The target is a DUF5405 family protein from Serratia, or possibly one domain of it. Its site combines a largely hydrophobic patch of strands, the polar loops around that patch, and neighbouring helical residues, some of them basic. The binder is an antibody Fv.

Target sequence: MSYFARTAQGVACYRVDGRYLVTVKEKTYTLHEIRQAEMENVVVIALYSDPLELVSDLINHSLRRKKVNDIAGLIEETQRLANLCRSFIDGGKRAD

Starting design: VH: DVQLQESGPSLVKPSQTLSLTCSVTGDSISKGLWSWIRKFPGNRLEYMGFVLYDGATLYNPSLKSRISITRDTSKNQYYLDLNSVTTEDTATYYCANEAAGYWGQGTLVTVSA VL: DIVLTQSPATLSVTPGNSVSLSCRASQSVLDDLHWYQQKSHESPRLLIKYADELASGIPSRFSGSGSGTDFTLSINSVETEDFGMYFCQQVRSEPPTFGGGTKLEIK

Predicted starting complex, target first:
Amino acid sequence: MSYFARTAQGVACYRVDGRYLVTVKEKTYTLHEIRQAEMENVVVIALYSDPLELVSDLINHSLRRKKVNDIAGLIEETQRLANLCRSFIDGGKRAD
Amino acid sequence: DVQLQESGPSLVKPSQTLSLTCSVTGDSISKGLWSWIRKFPGNRLEYMGFVLYDGATLYNPSLKSRISITRDTSKNQYYLDLNSVTTEDTATYYCANEAAGYWGQGTLVTVSA
Amino acid sequence: DIVLTQSPATLSVTPGNSVSLSCRASQSVLDDLHWYQQKSHESPRLLIKYADELASGIPSRFSGSGSGTDFTLSINSVETEDFGMYFCQQVRSEPPTFGGGTKLEIK
Repeated sequence: MSYFARTAQGVACYRVDGRYLVTVKEKTYTLHEIRQAEMENVVVIALYSDPLELVSDLINHSLRRKKVNDIAGLIEETQRLANLCRSFIDGGKRAD
Repeated sequence: DVQLQESGPSLVKPSQTLSLTCSVTGDSISKGLWSWIRKFPGNRLEYMGFVLYDGATLYNPSLKSRISITRDTSKNQYYLDLNSVTTEDTATYYCANEAAGYWGQGTLVTVSA
Repeated sequence: DIVLTQSPATLSVTPGNSVSLSCRASQSVLDDLHWYQQKSHESPRLLIKYADELASGIPSRFSGSGSGTDFTLSINSVETEDFGMYFCQQVRSEPPTFGGGTKLEIK
């Protein structure tokens, strides 16, 4: 019987915009993409020590997928994505 | 090809811990995202949470203080522990990698005195 | 939490006819909405991912449309094997949430 397997410590994890996961372990932030593939449905995009670099890359990745058509749309989408990332960026503290 | 199978008790008393096992064959839980989802009487589905390939977890905030999802990669199994259950936790519990389209058959757990 | 409201609750149809099922979100989920089918005594099966992408192995008589708050699952020429429950799911905001379902039954 393996009790240690059921008590393993998790890292902090955040879902962003349905398609991204951000995990935080110590001072390392990892950006993942959820993909609809049978063998690799979660793929690591990159690792960061600065979470704002992660946010920048997440926004760029999402904007390329969304194919935003004008500046107003770009501004709105960028603000929306940045606000979604506040949970792991904002110094206002999260309970988890 | 890939199969998920829930196992555990079908009856749990109030205030106890509901514990379930998901056994996965045909793919490794050291990759991907592995979830628990439950279906209440009346067909209401609730996403409970997941464990990631590296052990990271994310839980539904409504369950955060009561839920634990863990894994044993050597057995290719992952687990649900739900503490302090009440009759409102009576549901069919599914393990799933829903993004890849794999679900277990579901197991009915009744919480009753 | 984002609430998904599915309508109608029950839809009776004669095989061969086409139907549309509605899912409305309490706030925009963009295209981060999936559709599942669940037949009696079976696990859910993914039909449509990301509002309009047909899942692998799903017949082309199924299609999805919509974005933002209003979504539709369409079944062209319903077959007897299509009867069962249909659920929408949003994955835009934590936690993911499901609609209450539409039961598709034989008329």

Every structure and every effect on binding described here is a computational prediction, and none has been measured. Numbering runs sequentially along each chain rather than following an antibody scheme. Binder residues are marked heavy or light, and all others belong to the target.

At the outset, heavy CDR-H2 covers Val11, Cys13, Leu21, His32 and Val42 of the target, while CDR-H3 meets its Glu38 and Asn41. The light chain faces Arg15, Asp17, Arg19, Gln36 and Lys66. Each variant is built on the best design so far, called the working design, and compared with it.

Light P96R, in CDR-L3, underperforms in silico. Light Pro96 only grazes Arg15, and with arginine in its place the complex cannot be modelled reliably. A long cation beside Arg15, or the loss of proline's hold on the loop, could be responsible.

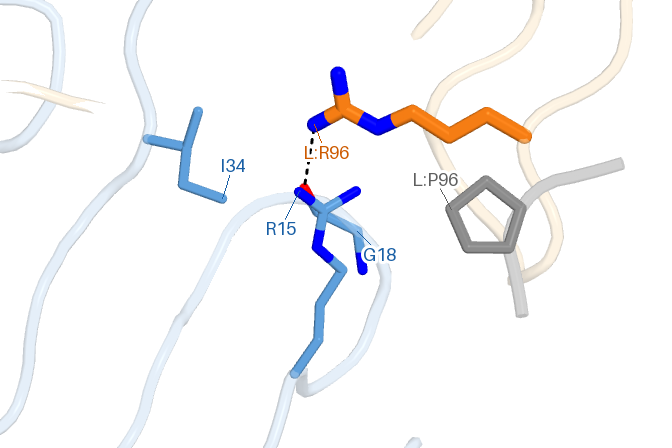
Light P96R near target Arg15, Gly18 and Ile34, with the old side chain gray, the new one orange and target residues blue. Throughout, dashed lines are the polar contacts of just the one model drawn; the text follows the consensus of the predictions, so the two can differ.

Light L30Y, in CDR-L1, leaves the modelled interaction about the same. Light Leu30 sits at the fringe of Lys66 and Arg80, and the larger tyrosine rests against Arg80. That added contact seems to be worth little, so leucine stays.

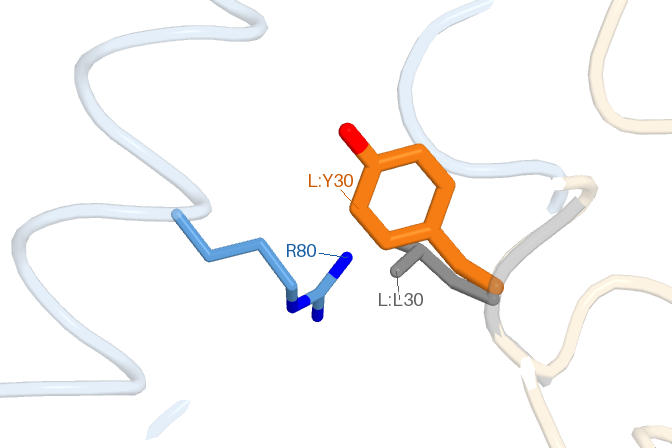
Light L30Y beside target Arg80, with the old binder laid onto the new pose.

With heavy G32S/L52P, the modelled interaction gets much weaker. Heavy Gly32, in CDR-H1, skims Asn41 and Val42, while heavy Leu52, in CDR-H2, nestles against Leu21 and Val42. No dependable pose emerges for the variant. Proline may disrupt that hydrophobic contact, but serine's share of the loss cannot be separated.

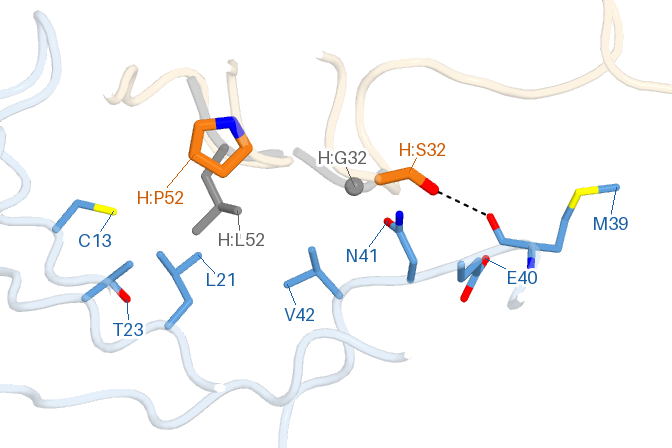
Heavy G32S/L52P with target Leu21, Asn41 and Val42.

Heavy Y53L/light E94R underperforms badly in silico. Heavy Tyr53 lies against the target's His32 and hydrogen-bonds to it, and light Glu94, in CDR-L3, forms a salt bridge with Arg15. The variant's placement is uncertain, so its contacts cannot be read. Removing the hydroxyl and reversing the charge are both plausible causes.

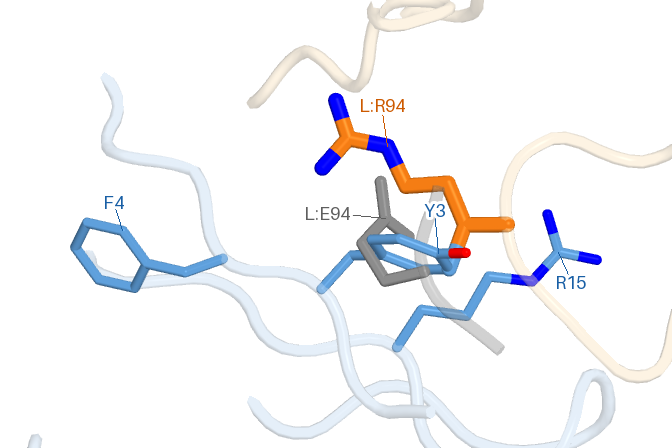
Light E94R with target Tyr3, Phe4 and Arg15.

Heavy G55D/light D32P makes little difference in silico and is set aside. Heavy Gly55 brushes Gln9, and its replacement finds no lasting partner. In CDR-L1, light Asp32 pairs with Arg19 but also sits near the like-charged Asp17. Proline gives up both the attraction and the repulsion, which may roughly cancel.

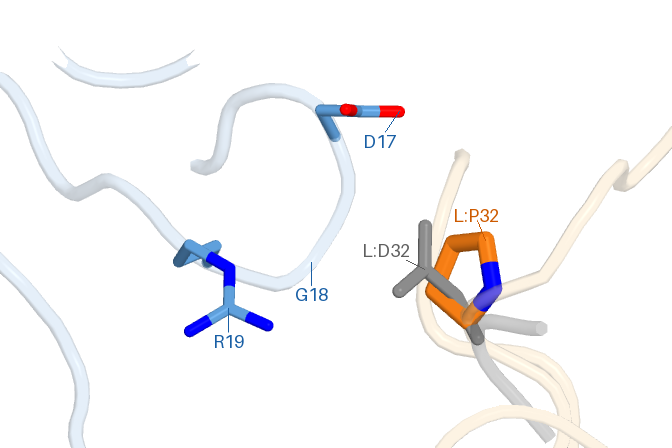
Light D32P with target Asp17, Gly18 and Arg19.

With light L30D, the modelled interaction gets stronger. Where leucine hardly reached the basic helical residues, aspartate forms a salt bridge with Lys66. Light Asp31 loses its own bridge to that lysine, while light Asp32 gains a hydrogen bond to the Gly18 backbone. Since tyrosine brought no gain here, charge appears more useful than bulk. This becomes the working design.

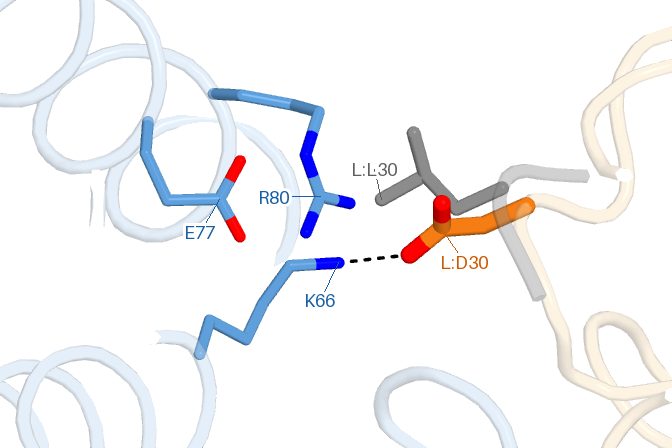
Light L30D with target Lys66, Glu77 and Arg80.

Heavy L52Q falls far behind in silico. Leucine's snug fit against Leu21 and Val42 gives way to glancing contacts with Cys13, Leu21, Thr23 and the target's His32. Heavy Leu58 also loses Cys13, and light Asp32 loses Gly18. As a lone substitution, this is good evidence that a polar amide suits the hydrophobic patch poorly.

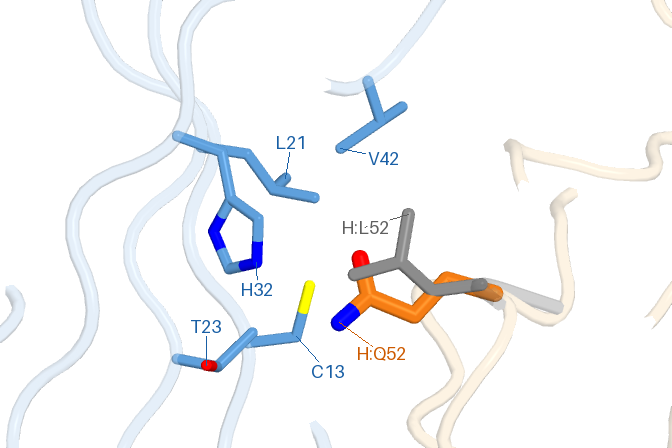
Heavy L52Q with target Cys13, Leu21, Thr23, His32 and Val42.

Heavy A99T/light K49Y outperforms the working design in silico and replaces it. In CDR-H3, threonine keeps the backbone hydrogen bond that heavy Ala99 made with Ala37, adds contact with Gln36 and hydrogen-bonds to Asn41. At the light framework position, tyrosine gives up lysine's bond to the Gln36 backbone but lies across both Gln36 and Ala37. Heavy Leu33 also gains a backbone hydrogen bond to Asn41. A closer fit around this target loop probably explains the gain, though neither substitution can be credited alone.

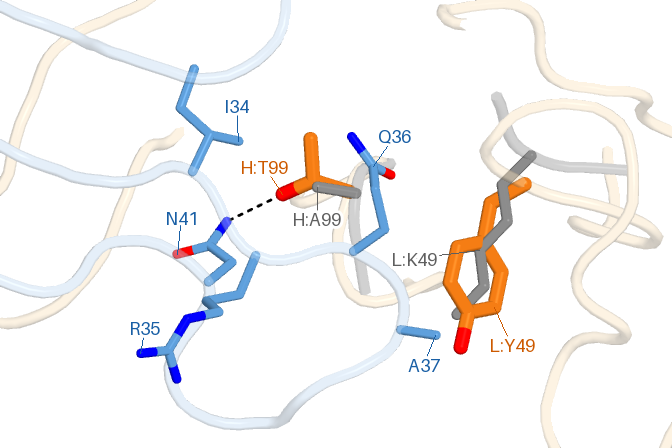
Heavy A99T/light K49Y with target Gln36, Ala37 and Asn41.

The modelled interaction gets far weaker with heavy F50K/N97Q. In CDR-H2, heavy Phe50 covers Cys13 and Leu21, whereas lysine leaves them and brings a positive charge close to Arg15. Heavy Gln97 preserves asparagine's hydrogen bond to Asn41, which makes lysine the likelier culprit. Heavy Leu52 also slips off Val42, and heavy Leu33 loses its bond to Asn41.

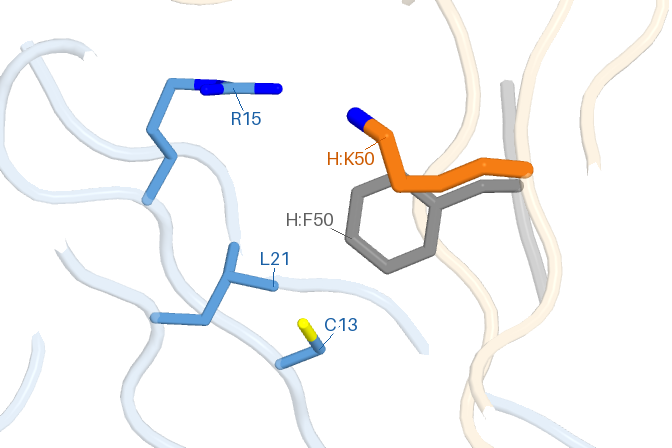
Heavy F50K with target Cys13, Arg15 and Leu21.

Heavy F50L/L52F, which swaps two hydrophobic side chains, underperforms in silico. Heavy Leu50 no longer covers Cys13 and Leu21 and just brushes Arg15. Heavy Phe52 keeps Leu21 but trades Val42 for Thr23 and the target's His32, and the bond from heavy Leu33 to Asn41 disappears. The patch seems to select for shape as well as hydrophobicity.

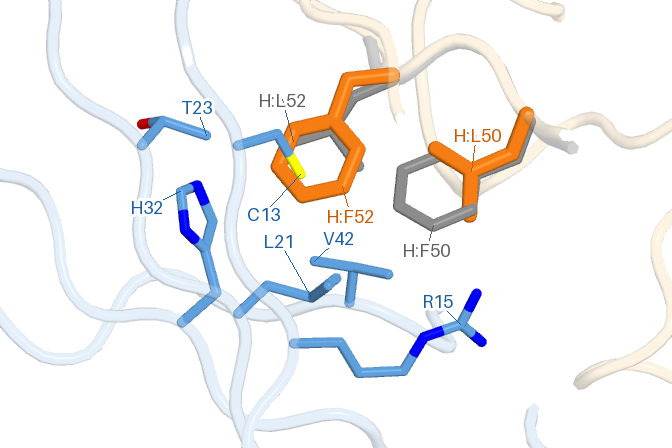
Heavy F50L/L52F with target Cys13, Arg15, Leu21, Thr23, His32 and Val42.

For heavy T99P/light D30L, the modelled interaction gets weaker. Proline retains the backbone bond with Ala37 and touches Ile34 and Asn41, but it loses threonine's Gln36 contact and hydrogen bond to Asn41. Restoring light Leu30 removes the Lys66 salt bridge. That reversal undoes an earlier gain, so proline's own cost is unclear.

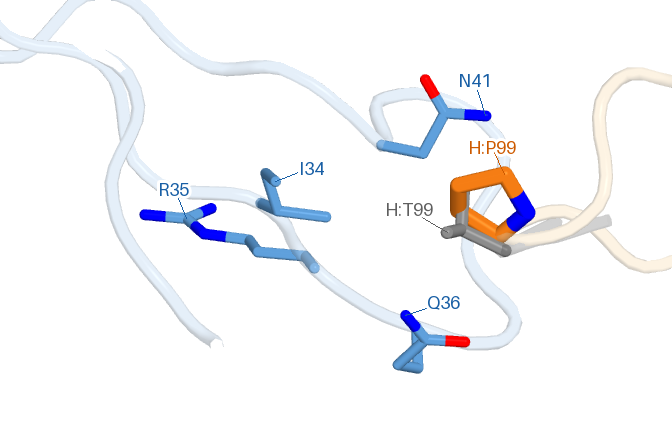
Heavy T99P with target Ile34, Gln36 and Asn41.

Heavy G32K/F50Y underperforms by a wide margin in silico. Unlike glycine, heavy Lys32 reaches Met39 and Glu40, hydrogen-bonding to the Met39 backbone. Heavy Tyr50 keeps Leu21 but lets go of Cys13. Elsewhere, heavy Leu33 loses Val42, and light Val91 loses its backbone bond with Gly18. Either larger side chain may be shifting the binder enough to outweigh the new contacts.

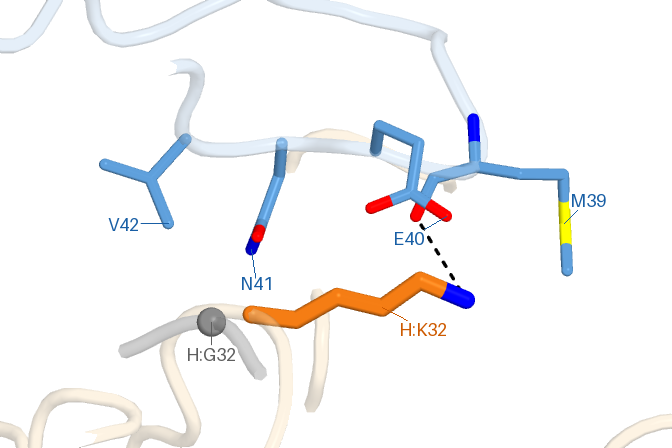
Heavy G32K with target Met39, Glu40, Asn41 and Val42.

Light D30R/Y49R makes the modelled interaction much weaker. Light Arg30 finds a salt bridge with Glu77, but it puts a positive charge beside Arg80 and aspartate's former partner, Lys66. Light Arg49 bonds to the Gln36 backbone while losing tyrosine's contact with Ala37. The backbone bonds from heavy Thr99 to Ala37 and light Val91 to Gly18 also vanish. Repulsion plausibly contributes, although both substitutions may matter.

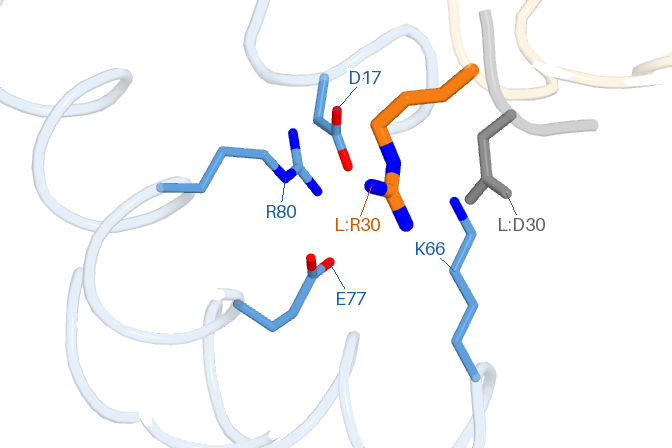
Light D30R with target Asp17, Lys66, Glu77 and Arg80.

Light E94Q performs about as well as the working design in silico and is not kept. Glutamate lies against Arg15 and forms a salt bridge with it, whereas neutral glutamine scarcely reaches it. The bridge therefore seems dispensable. The earlier loss with light E94R may instead reflect added repulsion, or the accompanying heavy Y53L.

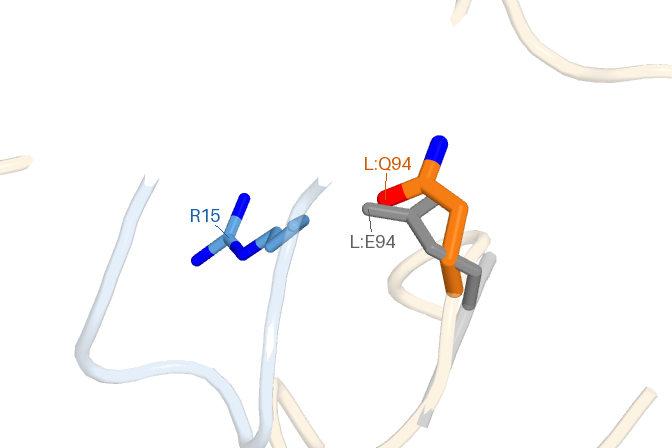
Light E94Q beside target Arg15.

With heavy L52R/light D30Q, the modelled interaction weakens sharply. The variant removes both leucine's contact with Leu21 and Val42 and the charge that pairs with Lys66, and it yields no trustworthy pose. Arginine would be expected to suit the hydrophobic patch poorly, as glutamine did, but the two effects are entangled.

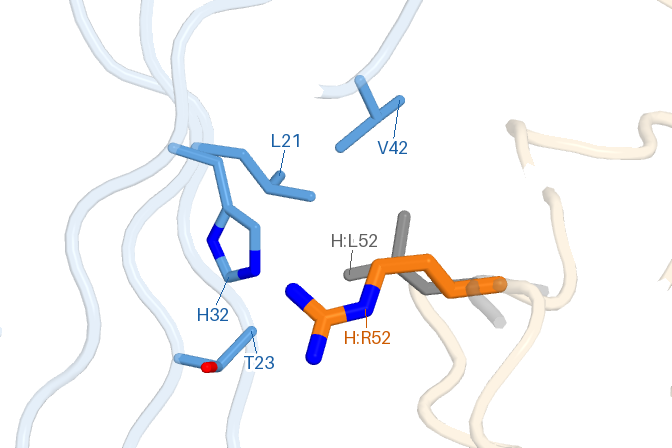
Heavy L52R with target Leu21, Thr23, His32 and Val42.

Heavy A56S, in CDR-H2, is essentially neutral in silico. Serine touches Val11 as alanine does, although heavy Leu58 loses its contact with Cys13. This edge of the patch apparently tolerates a small polar group, and alanine stays.

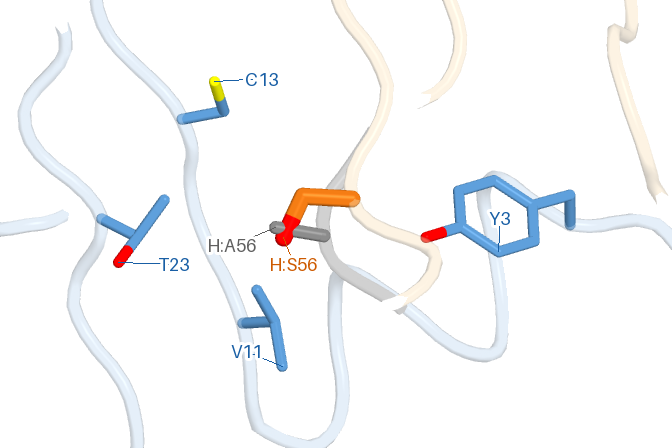
Heavy A56S with target Val11, Cys13 and Thr23.

The modelled interaction holds steady with heavy D54E, also in CDR-H2. Aspartate grazes Thr23, and the longer glutamate grazes Gln9 as well, while heavy Thr99 picks up Ile34. Neither acid engages the target closely, which may be why length matters little. The working design is unchanged.

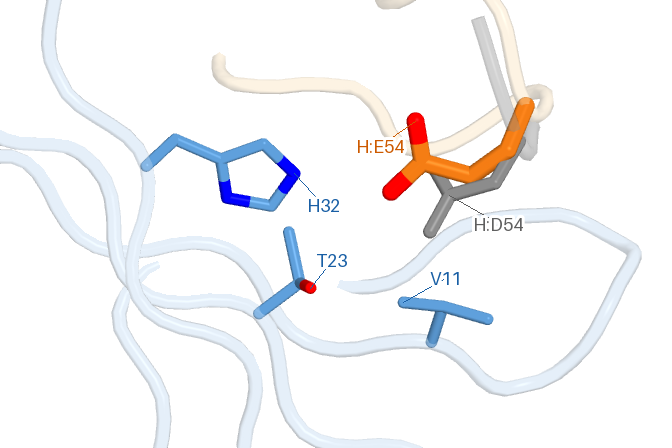
Heavy D54E with target Val11, Thr23 and His32.

Light A55E/R92Y outperforms the working design in silico and is carried forward. In CDR-L2, light Ala55 has no stable target contact, and glutamate only skims Ala37. In CDR-L3, light Arg92 forms a salt bridge with Asp17 but sits near the like-charged Lys66 and Arg80. Tyrosine drops that charge and rests against Asp17 and Leu84. Light Asp30 gains a bridge to Arg80, while also drawing near Asp17, and light Tyr50 gains contact with Gly18. Relief of repulsion and new nonpolar contact offer a likely explanation, though the two substitutions are not tested separately.

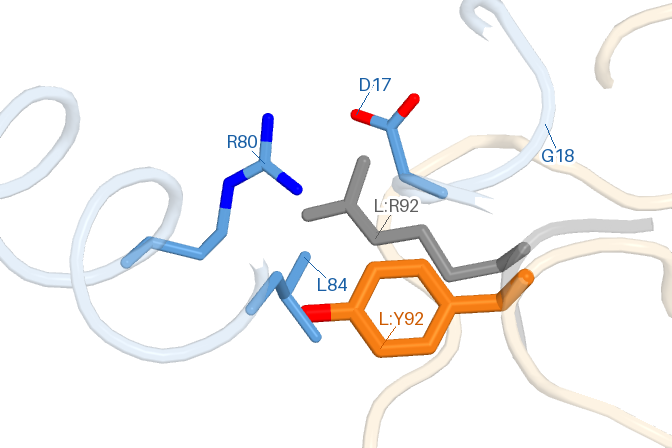
Light R92Y with target Asp17, Gly18, Arg80 and Leu84.

That variant is the best overall, carrying heavy A99T and light L30D/K49Y/A55E/R92Y. It far outperforms the starting design in silico, and its interface is predicted with confidence.

Final design: VH: DVQLQESGPSLVKPSQTLSLTCSVTGDSISKGLWSWIRKFPGNRLEYMGFVLYDGATLYNPSLKSRISITRDTSKNQYYLDLNSVTTEDTATYYCANETAGYWGQGTLVTVSA VL: DIVLTQSPATLSVTPGNSVSLSCRASQSVDDDLHWYQQKSHESPRLLIYYADELESGIPSRFSGSGSGTDFTLSINSVETEDFGMYFCQQVYSEPPTFGGGTKLEIK

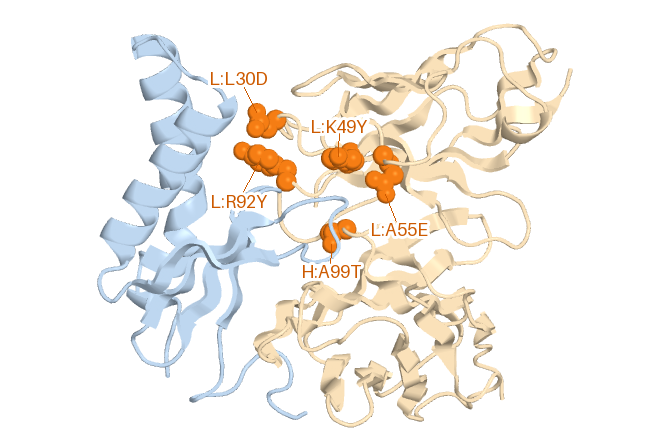
The final complex, with the target pale blue, the binder pale orange and side chains that differ from the start as orange spheres.

Against this target, the predictions favor a well-fitted hydrophobic cover for Cys13, Leu21 and Val42, supplied by heavy Phe50 and Leu52, with heavy Tyr53 alongside on the target's His32. Around Gln36, Ala37 and Asn41, they favor a small hydrogen-bonding side chain at heavy 99 together with an aromatic at light 49. Near the helices, they favor an acid at light 30 for Lys66 and Arg80, and an uncharged aromatic at light 92 that reaches Leu84, the latter seen only with light Glu55. Heavy 54 and 56 and light 94 accept conservative changes.

The predictions disfavor polar or reshaped side chains at heavy 50 and 52, and new positive charges facing Arg15, Lys66 or Arg80. Heavy Gly32 and light Pro96 also look safest left alone. Much of this evidence comes from paired substitutions, so the clearest single-position preferences are leucine at heavy 52, proline over arginine at light 96, and aspartate at light 30.